# Reworking a Nanobody Against a VOC Family Protein

The target is a VOC family protein from Candidatus Saccharibacteria, and the binder is a nanobody. Residues are numbered sequentially along each chain as shown.

Target sequence: MHALYPVTITTKITECKEFYCRLFGFEVVFEADWYVQLLHRHSGVEIGLMQPHLANQPQDLQAAFGGHGIIYSLEVADAASEYERIKSCDVAITHPLTTEAWGQTHFCVRDPSGVTVDIVQQAEENNE

Starting nanobody: DVQLVESGGGLVQPGGSLRLSCAASGRTSLIYSMGWFRQAPGKAREFVVAIRVSGITDDAVSLEGRFTISRDNAKNTVYLQINSLRPEDTAVYYCASWGPPPLGWLLGSDELFYWGQGTLVTVSS

The two are predicted to dock like this:
């Protein structure tokens, strides 16, 4: 396997494109009226965004994503710093910054298609 | 809407090296992959090597690593370094560009697949 990237089938392509580019430093690397590919160049992560109901797609790929049941976990060095930065962007925080009992510090936003984006700082390693 | 211009072809001796270039212009937002195909006289056009915007490369197994591709995304240009040239490498080398892999079902094989005019490489003793 050389790569893996999700493709979200959504009517919110433009909104999702702007969301990931503005908030998370993705760049547009392919753009047609019905499909956008985003790349986060530093990590190599890619996301696809595709219109629903394209006549030349197989029938089982016609329906839009239902808006539930997907989480993208974005690991960051400093979740509190990202939280303050993202609070200043007109974006709803769906789960406020919390340090969990298992040591992770994270918060969530939701992309315009309904994907939950979980911004996570891993627990500090205590190994020697 | 995408124009591809190859350069760098010519006559070389067996064992020599050659570097091909392909510059893209026009609607470059339609370019995700760029790569090289070749067509020897009387043979079908065959895949050589490709590189994605991410830097991931794919090469034909039969070429045994003699062909190296690199990409300058800022210039929308790819380069093909050909080493240890053999007479059987004689062909017209075509640059091509295409969209991300999941788009194969969306389009006929040709709709977002663009070709250059080709550059001739001749390997002769």
């Amino acid at each position: 396997m050389h790569a893996l990237y999700p493709v979200t089938i959504t009517t919110k392509i433009t909104e999702c494109k702007e969301f990931y580019c503005r908030l998370f430093g993705f760049e547009v690397v392919f753009e047609a009226d019905w499909y956008v590919q985003l790349l986060h160049r530093h990590s190599g992560v890619e996301i696809g965004l595709m219109q629903p109901h394209l006549a030349n797609q197989p029938q089982d790929l016609q329906a839009a994503f239902g808006g539930h049941g997907i989480i993208y976990s974005l690991e960051v060095a400093d979740a509190a710093s990202e939280y303050e930065r993202i609070k200043s962007c007109d974006v709803a925080i769906t789960h406020p910054l919390t340090t969990e009992a298992w040591g992770q510090t994270h918060f969530c936003v939701r992309d315009p298609s309904g994907v939950t984006v979980d911004i996570v700082q891993q627990a500090e390693e205590n190994n020697e | 809407d995408v124009q591809l211009v190859e350069s760098g072809g010519g006559l070389v001796q067996p064992g020599g090296s050659l570097r091909l270039s392909c510059a893209a212009s026009g609607r470059t937002s339609l370019i995700y992959s760029m790569g090289w195909f070749r067509q020897a006289p009387g043979k079908a056009r065959e895949f050589v090597v490709a590189i994605r915007v991410s830097g991931i490369t794919d090469d034909a197994v039969s070429l045994e690593g003699r062909f190296t591709i690199s990409r300058d995304n800022a210039k929308n240009t790819v380069y093909l370094q050909i080493n240890s040239l053999r007479p059987e490498d004689t062909a017209v080398y075509y640059c091509a560009s295409w969209g991300p892999p999941p788009l194969g079902w969306l389009l006929g094989s040709d709709e977002l697949f663009y070709w250059g005019q080709g550059t001739l490489v001749t390997v002769s003793s």

Every structure and binding effect described here is inferred by computation; none has been observed in an experiment.

## The CDR3 loop

Q: The first parent is the starting design, and the first trial changes three CDR3 residues: L107K, D110E and F113Y. Leu107 packs on the target's Trp34, while Asp110 and Phe113 have no steady contact with the target. What's the binding verdict on this trio?

A: Indifferent: no real change is predicted, so the parent stays. Lys107 gives up the packing on Trp34 and pairs backbone to backbone with the target's Asn56. Glu110 and Tyr113 still touch nothing steadily. One plausible reading is that the new hydrogen bond offsets the lost greasy contact.

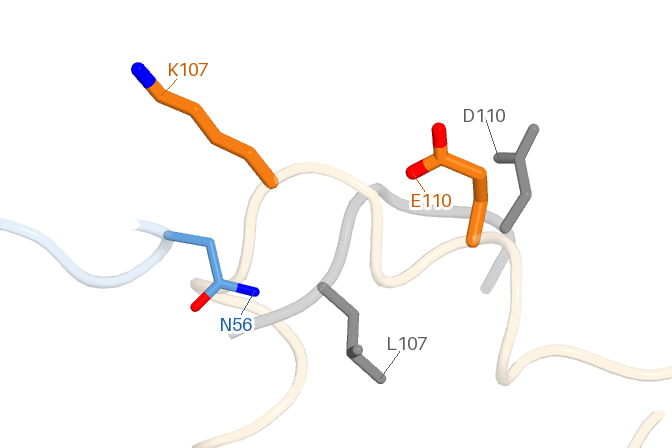
Close-up of the binder edits L107K and D110E, with the target's Asn56; the old side chain is gray, the new one orange and the target's residues blue. Only one of the repeated predictions is pictured each time, with dashes for its possible hydrogen bonds; the discussion ignores those that don't recur across predictions.

Q: The next trial keeps L107K and D110E, leaves Phe113 alone and adds P102I. Pro102, also in CDR3, packs on the target's Tyr5. Would you be so kind as to tell me whether this variant binds more tightly or more loosely than the parent?

A: More tightly, by prediction, and it becomes the new parent. Ile102 still packs on Tyr5, adds Val7 and Tyr35, and makes a backbone hydrogen bond to Tyr5. Lys107 again bonds to Asn56 through its backbone. Since L107K and D110E also appeared in the first trial without a gain, P102I probably matters most, perhaps because isoleucine offers more greasy surface to this pocket.

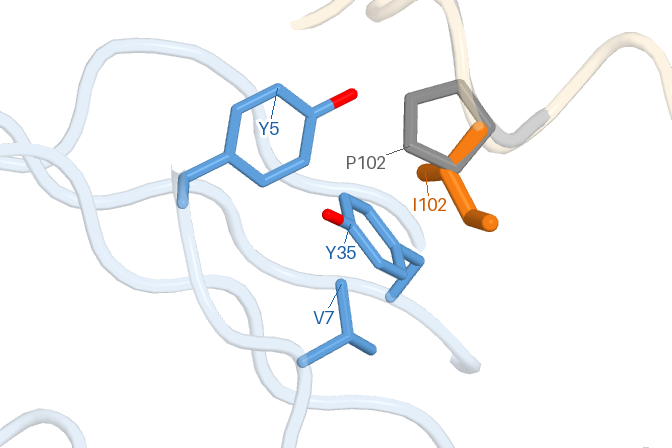
Close-up of the binder edit P102I, with the target's Tyr5, Val7 and Tyr35.

Q: Now a single edit, L106E. Leu106 sits in CDR3 and packs on the target's Trp34, Asn56 and Gln57. Is it a gain-of-affinity substitution?

A: No, affinity is predicted to fall, and the parent stays. Glu106 has no steady contact with the target. The damage spreads along the loop: Ile102 loses both its packing and its backbone bond to Tyr5, and Lys107 loses its backbone pairing with Asn56. A likely reason is that a charged side chain is a poor replacement for a greasy one here.

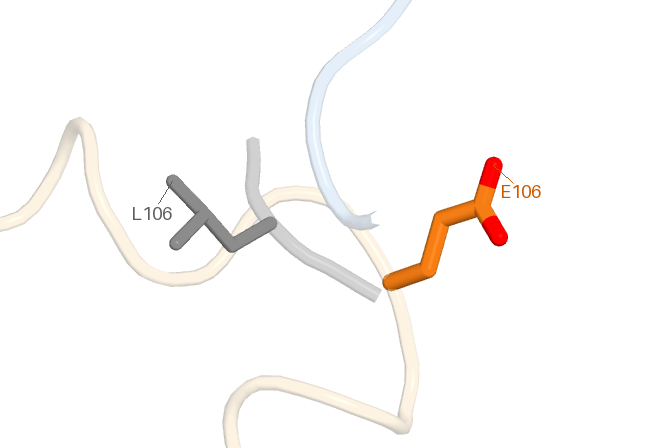
Close-up of the binder edit L106E.

## CDR1 and CDR2 beside the target's strand

Q: This trial pairs I31N in CDR1 with G99W in CDR3. Ile31 lightly touches the target's strand residues Val29 and Phe30, and Gly99 brushes Phe30. How's binding affected by the pair?

A: Negatively, and by a large margin in the prediction; the parent stays. The model can't place the variant reliably, so its new contacts can't be read. Swapping the smallest residue for the bulkiest at position 99 may crowd the interface, but Asn31 could be at fault too.

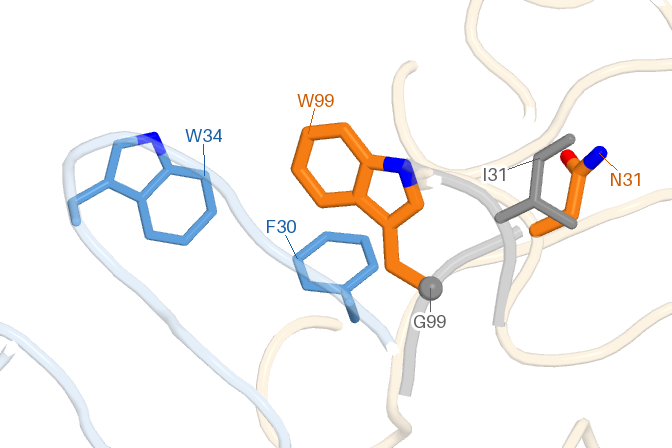
Close-up of the binder edits I31N and G99W, with the target's Phe30 and Trp34.

Q: Two larger aromatics come next, L30W in CDR1 and S54Y in CDR2. Leu30 packs on the target's Phe30, and Ser54 packs on its Leu39. What's the binding verdict?

A: Unfavorable: much weaker binding is predicted, and the parent stays. Again there is no dependable pose to inspect. Both side chains grow a great deal, so lack of room is a reasonable suspicion, though the trial can't say which one causes the trouble.

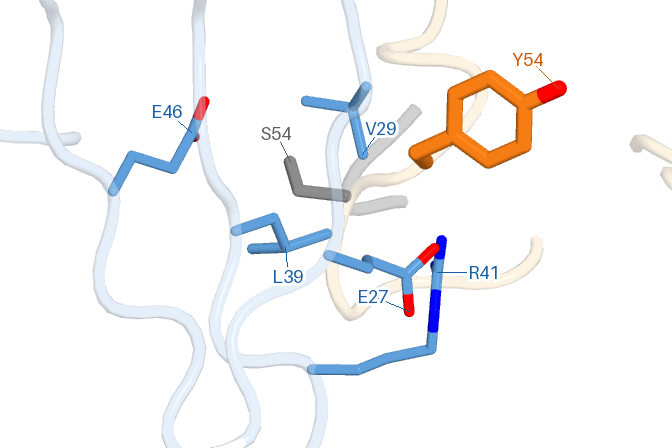
Close-up of the binder edit S54Y, with the target's Glu27, Val29, Leu39, Arg41 and Glu46.

Q: I56L is a lone edit in CDR2, where Ile56 only grazes the target's His2. Would you be so kind as to tell me whether it binds more tightly or more loosely than the parent?

A: Neither; it is predicted to bind about as well, and the parent stays. Leu56 lightly touches His2 and Ala3. Isoleucine and leucine have the same size and similar greasiness, so a small effect at the edge of the interface makes sense.

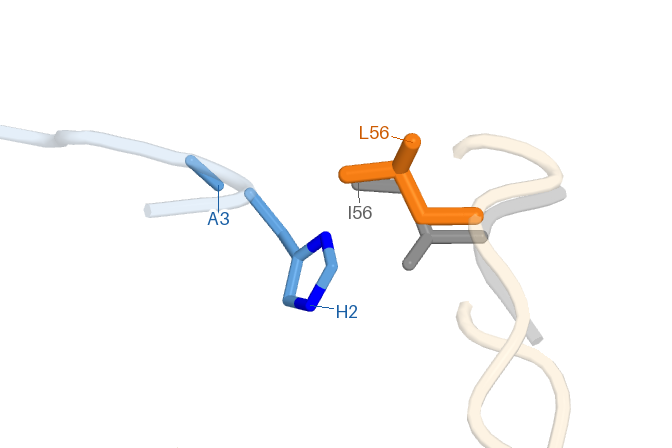
Close-up of the binder edit I56L, with the target's His2 and Ala3.

Q: Three edits arrive together: L30V and I31L in CDR1, and S54P in CDR2. In the parent, Leu30 packs on the target's Phe30, Ile31 skims Val29 and Phe30, and Ser54 packs on Leu39. Is this a gain-of-affinity combination?

A: No, it is predicted to reduce affinity severely, and the parent stays. The modelled pose is too uncertain to yield contacts. Valine is shorter than leucine and may fill the space by Phe30 less well, but nothing here separates the three edits.

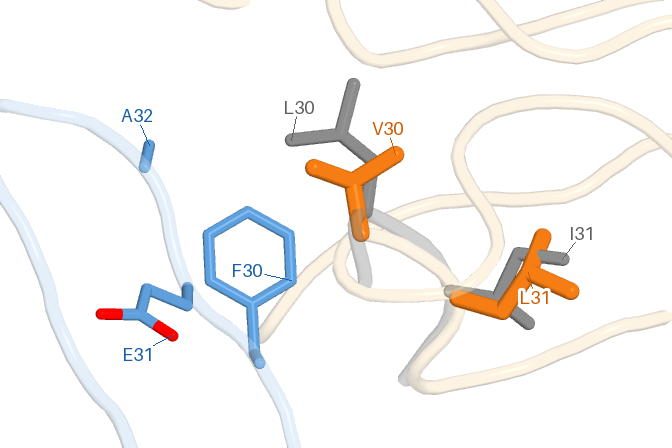
Close-up of the binder edits L30V and I31L, with the target's Phe30, Glu31 and Ala32.

## The loops in combination

Q: I31V in CDR1 joins S109P in CDR3. Ile31 has only light contact with the target's Val29 and Phe30, and Ser109 has no steady contact. How's binding affected?

A: Positively, according to the prediction, and the pair is carried into the new parent. Val31 still grazes Val29, and Pro109 now lightly touches the target's Trp34. These shifts are too small to explain the gain, and the two edits can't be credited separately.

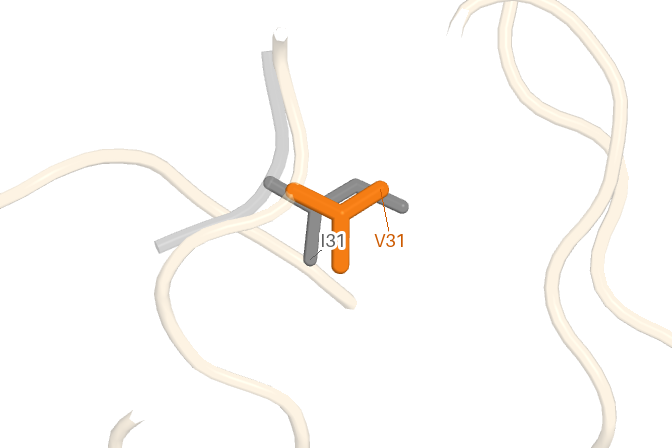
Close-up of the binder edit I31V.

Q: L30I in CDR1 is tried with P101L in CDR3. Leu30 packs on the target's Phe30, and Pro101 packs on its Tyr5. What's the binding verdict?

A: Unfavorable: far weaker binding is predicted, and the parent stays. Ile30 still packs on Phe30. Leu101 swaps its packing on Tyr5 for a backbone hydrogen bond to the same residue. Losing that packing may hurt, but the contacts don't account for so large a drop.

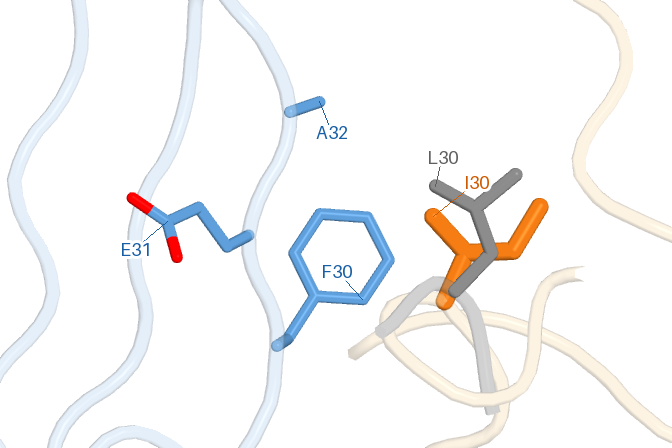
Close-up of the binder edit L30I, with the target's Phe30, Glu31 and Ala32.

Q: This trial combines L30F and V31L in CDR1 with I56L in CDR2. Leu30 packs on the target's Phe30, Val31 brushes Val29, and Ile56 lightly touches His2 and Ala3. Would you be so kind as to say whether the variant binds more tightly or more loosely than the parent?

A: More loosely, unfortunately, in the prediction, so the parent stays. Phe30 of the binder still packs on the target's Phe30, and Leu56 packs more firmly on His2, but Leu31 has no steady contact. I56L alone was neutral on an earlier parent, so suspicion falls on the larger CDR1 side chains, without settling which.

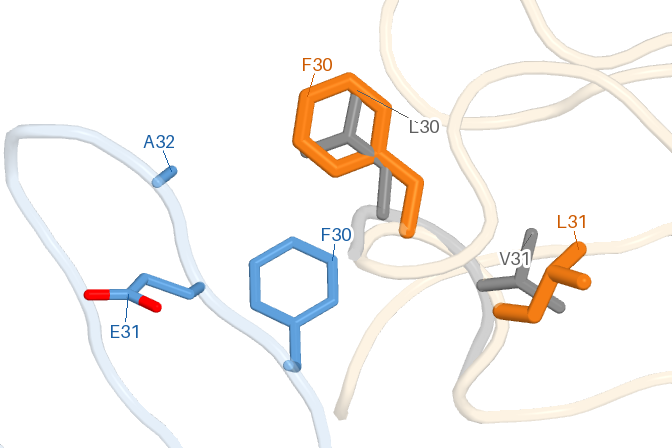
Close-up of the binder edits L30F and V31L, with the target's Phe30, Glu31 and Ala32.

## Single positions in CDR3 and CDR2

Q: F113Y returns, this time alone. Phe113, late in CDR3, has no steady contact with the target. Is it a gain-of-affinity substitution?

A: No, affinity is predicted to be unchanged, and the parent stays. Tyr113 doesn't reach the target either, though Lys107 picks up a backbone hydrogen bond to Asn56. The edit adds one hydroxyl to a ring that lies away from the contacts, which fits a negligible effect.

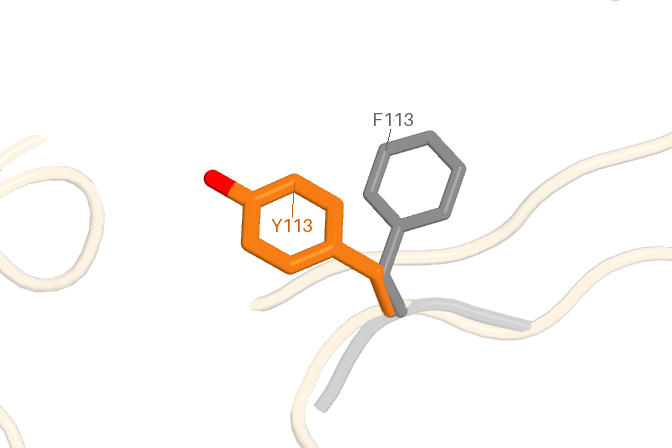
Close-up of the binder edit F113Y.

Q: R52K is a single edit in CDR2, where Arg52 just touches the target's Ala3. How's binding affected by it?

A: It isn't, really, as far as the prediction shows, and the parent stays. Lys52 loses the faint touch on Ala3, and Tyr32 no longer packs on the target's Gln37. The positive charge is kept, and the original contact was slight, so little was at stake at position 52 itself.

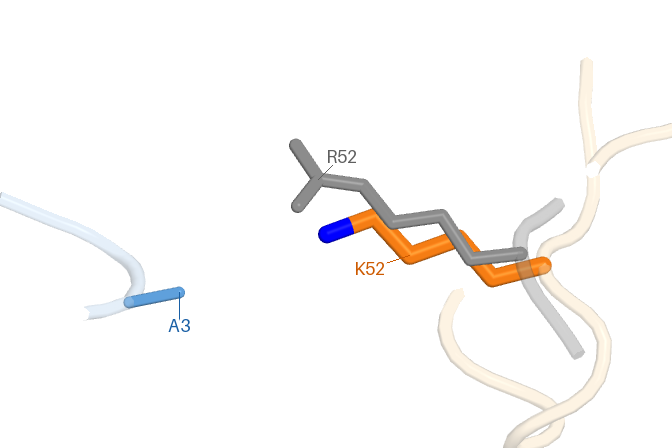
Close-up of the binder edit R52K, with the target's Ala3.

Q: G104E stands alone in CDR3. Gly104 has no steady contact with the target. What's the binding verdict?

A: Favorable: stronger binding is predicted, and this becomes the new parent. Glu104 itself still touches nothing steadily. Its neighbors change instead: Leu106 adds packing on the target's Leu61, and Lys107 gains a backbone hydrogen bond to Asn56. The benefit therefore seems indirect, and the contacts don't show how the glutamate produces it.

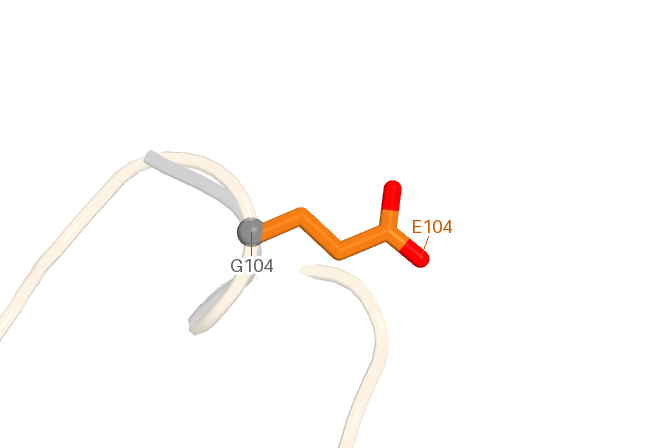
Close-up of the binder edit G104E.

## CDR1 and CDR3 together

Q: L30D in CDR1 comes with W105F and K107P in CDR3. Leu30 packs on the target's Phe30, Trp105 packs on Pro58 and Leu61, and Lys107 makes backbone hydrogen bonds to Asn56 and Gln57. Would you be so kind as to tell me whether this trio binds more tightly or more loosely?

A: Much more loosely, the prediction says, and the parent stays. Asp30 only grazes Phe30 and Glu31, where like charges may repel. Phe105 keeps the packing on Pro58 and Leu61 and adds contacts with Gln57, while Pro107 packs on Asn56 without the backbone bonds. Ile102 also loses its hold on Tyr5. No single edit can be blamed.

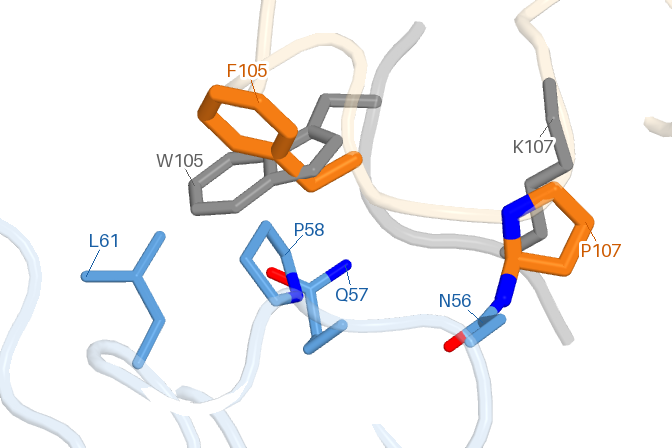
Close-up of the binder edits W105F and K107P, with the target's Asn56, Gln57, Pro58 and Leu61.

Q: Y32R in CDR1 is tried with G99P and L112F in CDR3. Tyr32 packs on the target's Val29, Phe30, Gln37 and Glu46, and also hydrogen-bonds to Glu46. Gly99 brushes Phe30, and Leu112 packs on it. Is this a gain-of-affinity set?

A: No, it is predicted to reduce affinity drastically, and the parent stays. No trustworthy pose emerges. Arginine's charge could suit Glu46, but it gives up the aromatic ring that packs on the strand, which may cost more. The other two edits remain possible culprits.

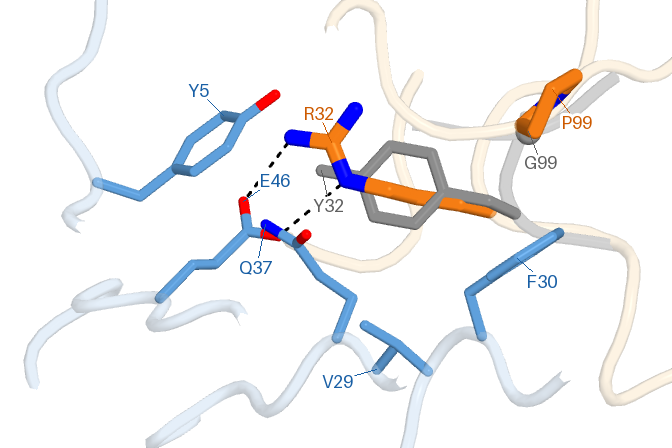
Close-up of the binder edits Y32R and G99P, with the target's Tyr5, Val29, Phe30, Gln37 and Glu46.

Q: L30P and Y32P in CDR1 are joined by I102A in CDR3. Leu30 packs on the target's Phe30, and Tyr32 holds Val29, Phe30, Gln37 and Glu46. Ile102 packs on Tyr5 and Tyr35, with a backbone hydrogen bond to Tyr5. How's binding affected?

A: Negatively, with a very large predicted loss; the parent stays. The model again settles on no clear arrangement. All three edits shrink side chains that pack on the target, so lost greasy and aromatic surface is a fair inference, shared among them.

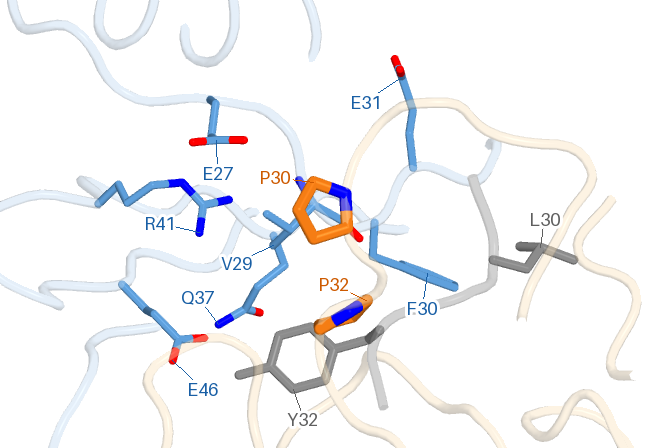
Close-up of the binder edits L30P and Y32P, with the target's Glu27, Val29, Phe30, Glu31, Gln37, Arg41 and Glu46.

Q: I102M, W105L and L106M all fall in CDR3. Ile102 packs on the target's Tyr5 and Tyr35 and bonds to Tyr5 through its backbone. Trp105 packs on Pro58 and Leu61, and Leu106 packs on Met50, Gln57, Pro58 and Leu61. What's the binding verdict?

A: Unfavorable: far weaker binding is predicted, and the parent stays. Met102 keeps the backbone bond but loses the packing, and Leu105 has no steady contact. Met106 retains all of Leu106's contacts. Lys107 loses its backbone bond to Gln57, while Pro109 gains packing on Trp34. The missing tryptophan surface is a likely contributor, alongside the loss at position 102.

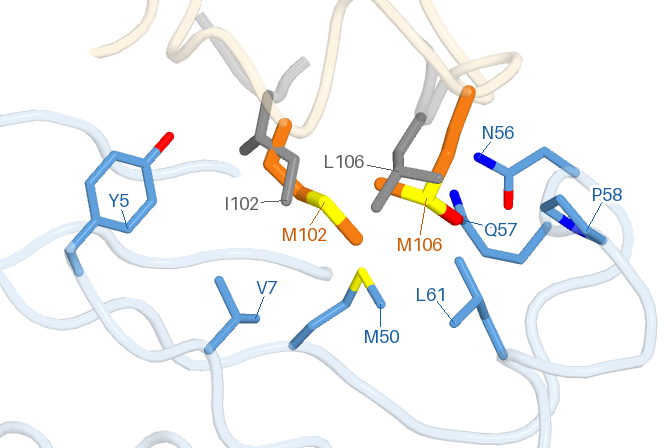
Close-up of the binder edits I102M and L106M, with the target's Tyr5, Val7, Met50, Asn56, Gln57, Pro58 and Leu61.

## The best design

The best design overall is the G104E variant, predicted to bind far better than the start. It carries I31V, P102I, G104E, L107K, S109P and D110E.

Final nanobody: DVQLVESGGGLVQPGGSLRLSCAASGRTSLVYSMGWFRQAPGKAREFVVAIRVSGITDDAVSLEGRFTISRDNAKNTVYLQINSLRPEDTAVYYCASWGPPILEWLKGPEELFYWGQGTLVTVSS

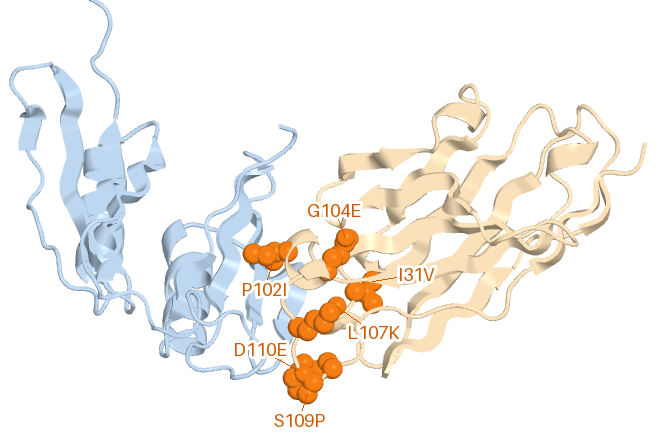
The whole final complex, with the target in pale blue, the binder in pale orange and the side chains that differ from the start as orange spheres.

## What this target wants from a binder

The predictions favor a greasy and aromatic binding surface with a few well-placed hydrogen bonds. In CDR1, they favor leucine at position 30 against the target's Phe30 and tyrosine at 32, which combines packing with a hydrogen bond to Glu46. Every replacement at these two positions came with a loss, though always alongside other edits. Position 31 seems best kept small and greasy, as valine.

In CDR3, isoleucine at 102 suits Tyr5 and Tyr35, and leucine at 106 suits the patch around Met50, Pro58 and Leu61. A charge at 106 is the clearest thing to avoid, since that edit was tested alone. Tryptophan at 105 also looks worth keeping, and Lys107 helps through its backbone, not its charge. Glutamate at 104 is favored even without a contact of its own.

Bulk at Gly99 or Ser54 looks risky, but neither was isolated. Conservative changes at 52, 56 and 113 make little predicted difference, so those positions offer freedom more than affinity.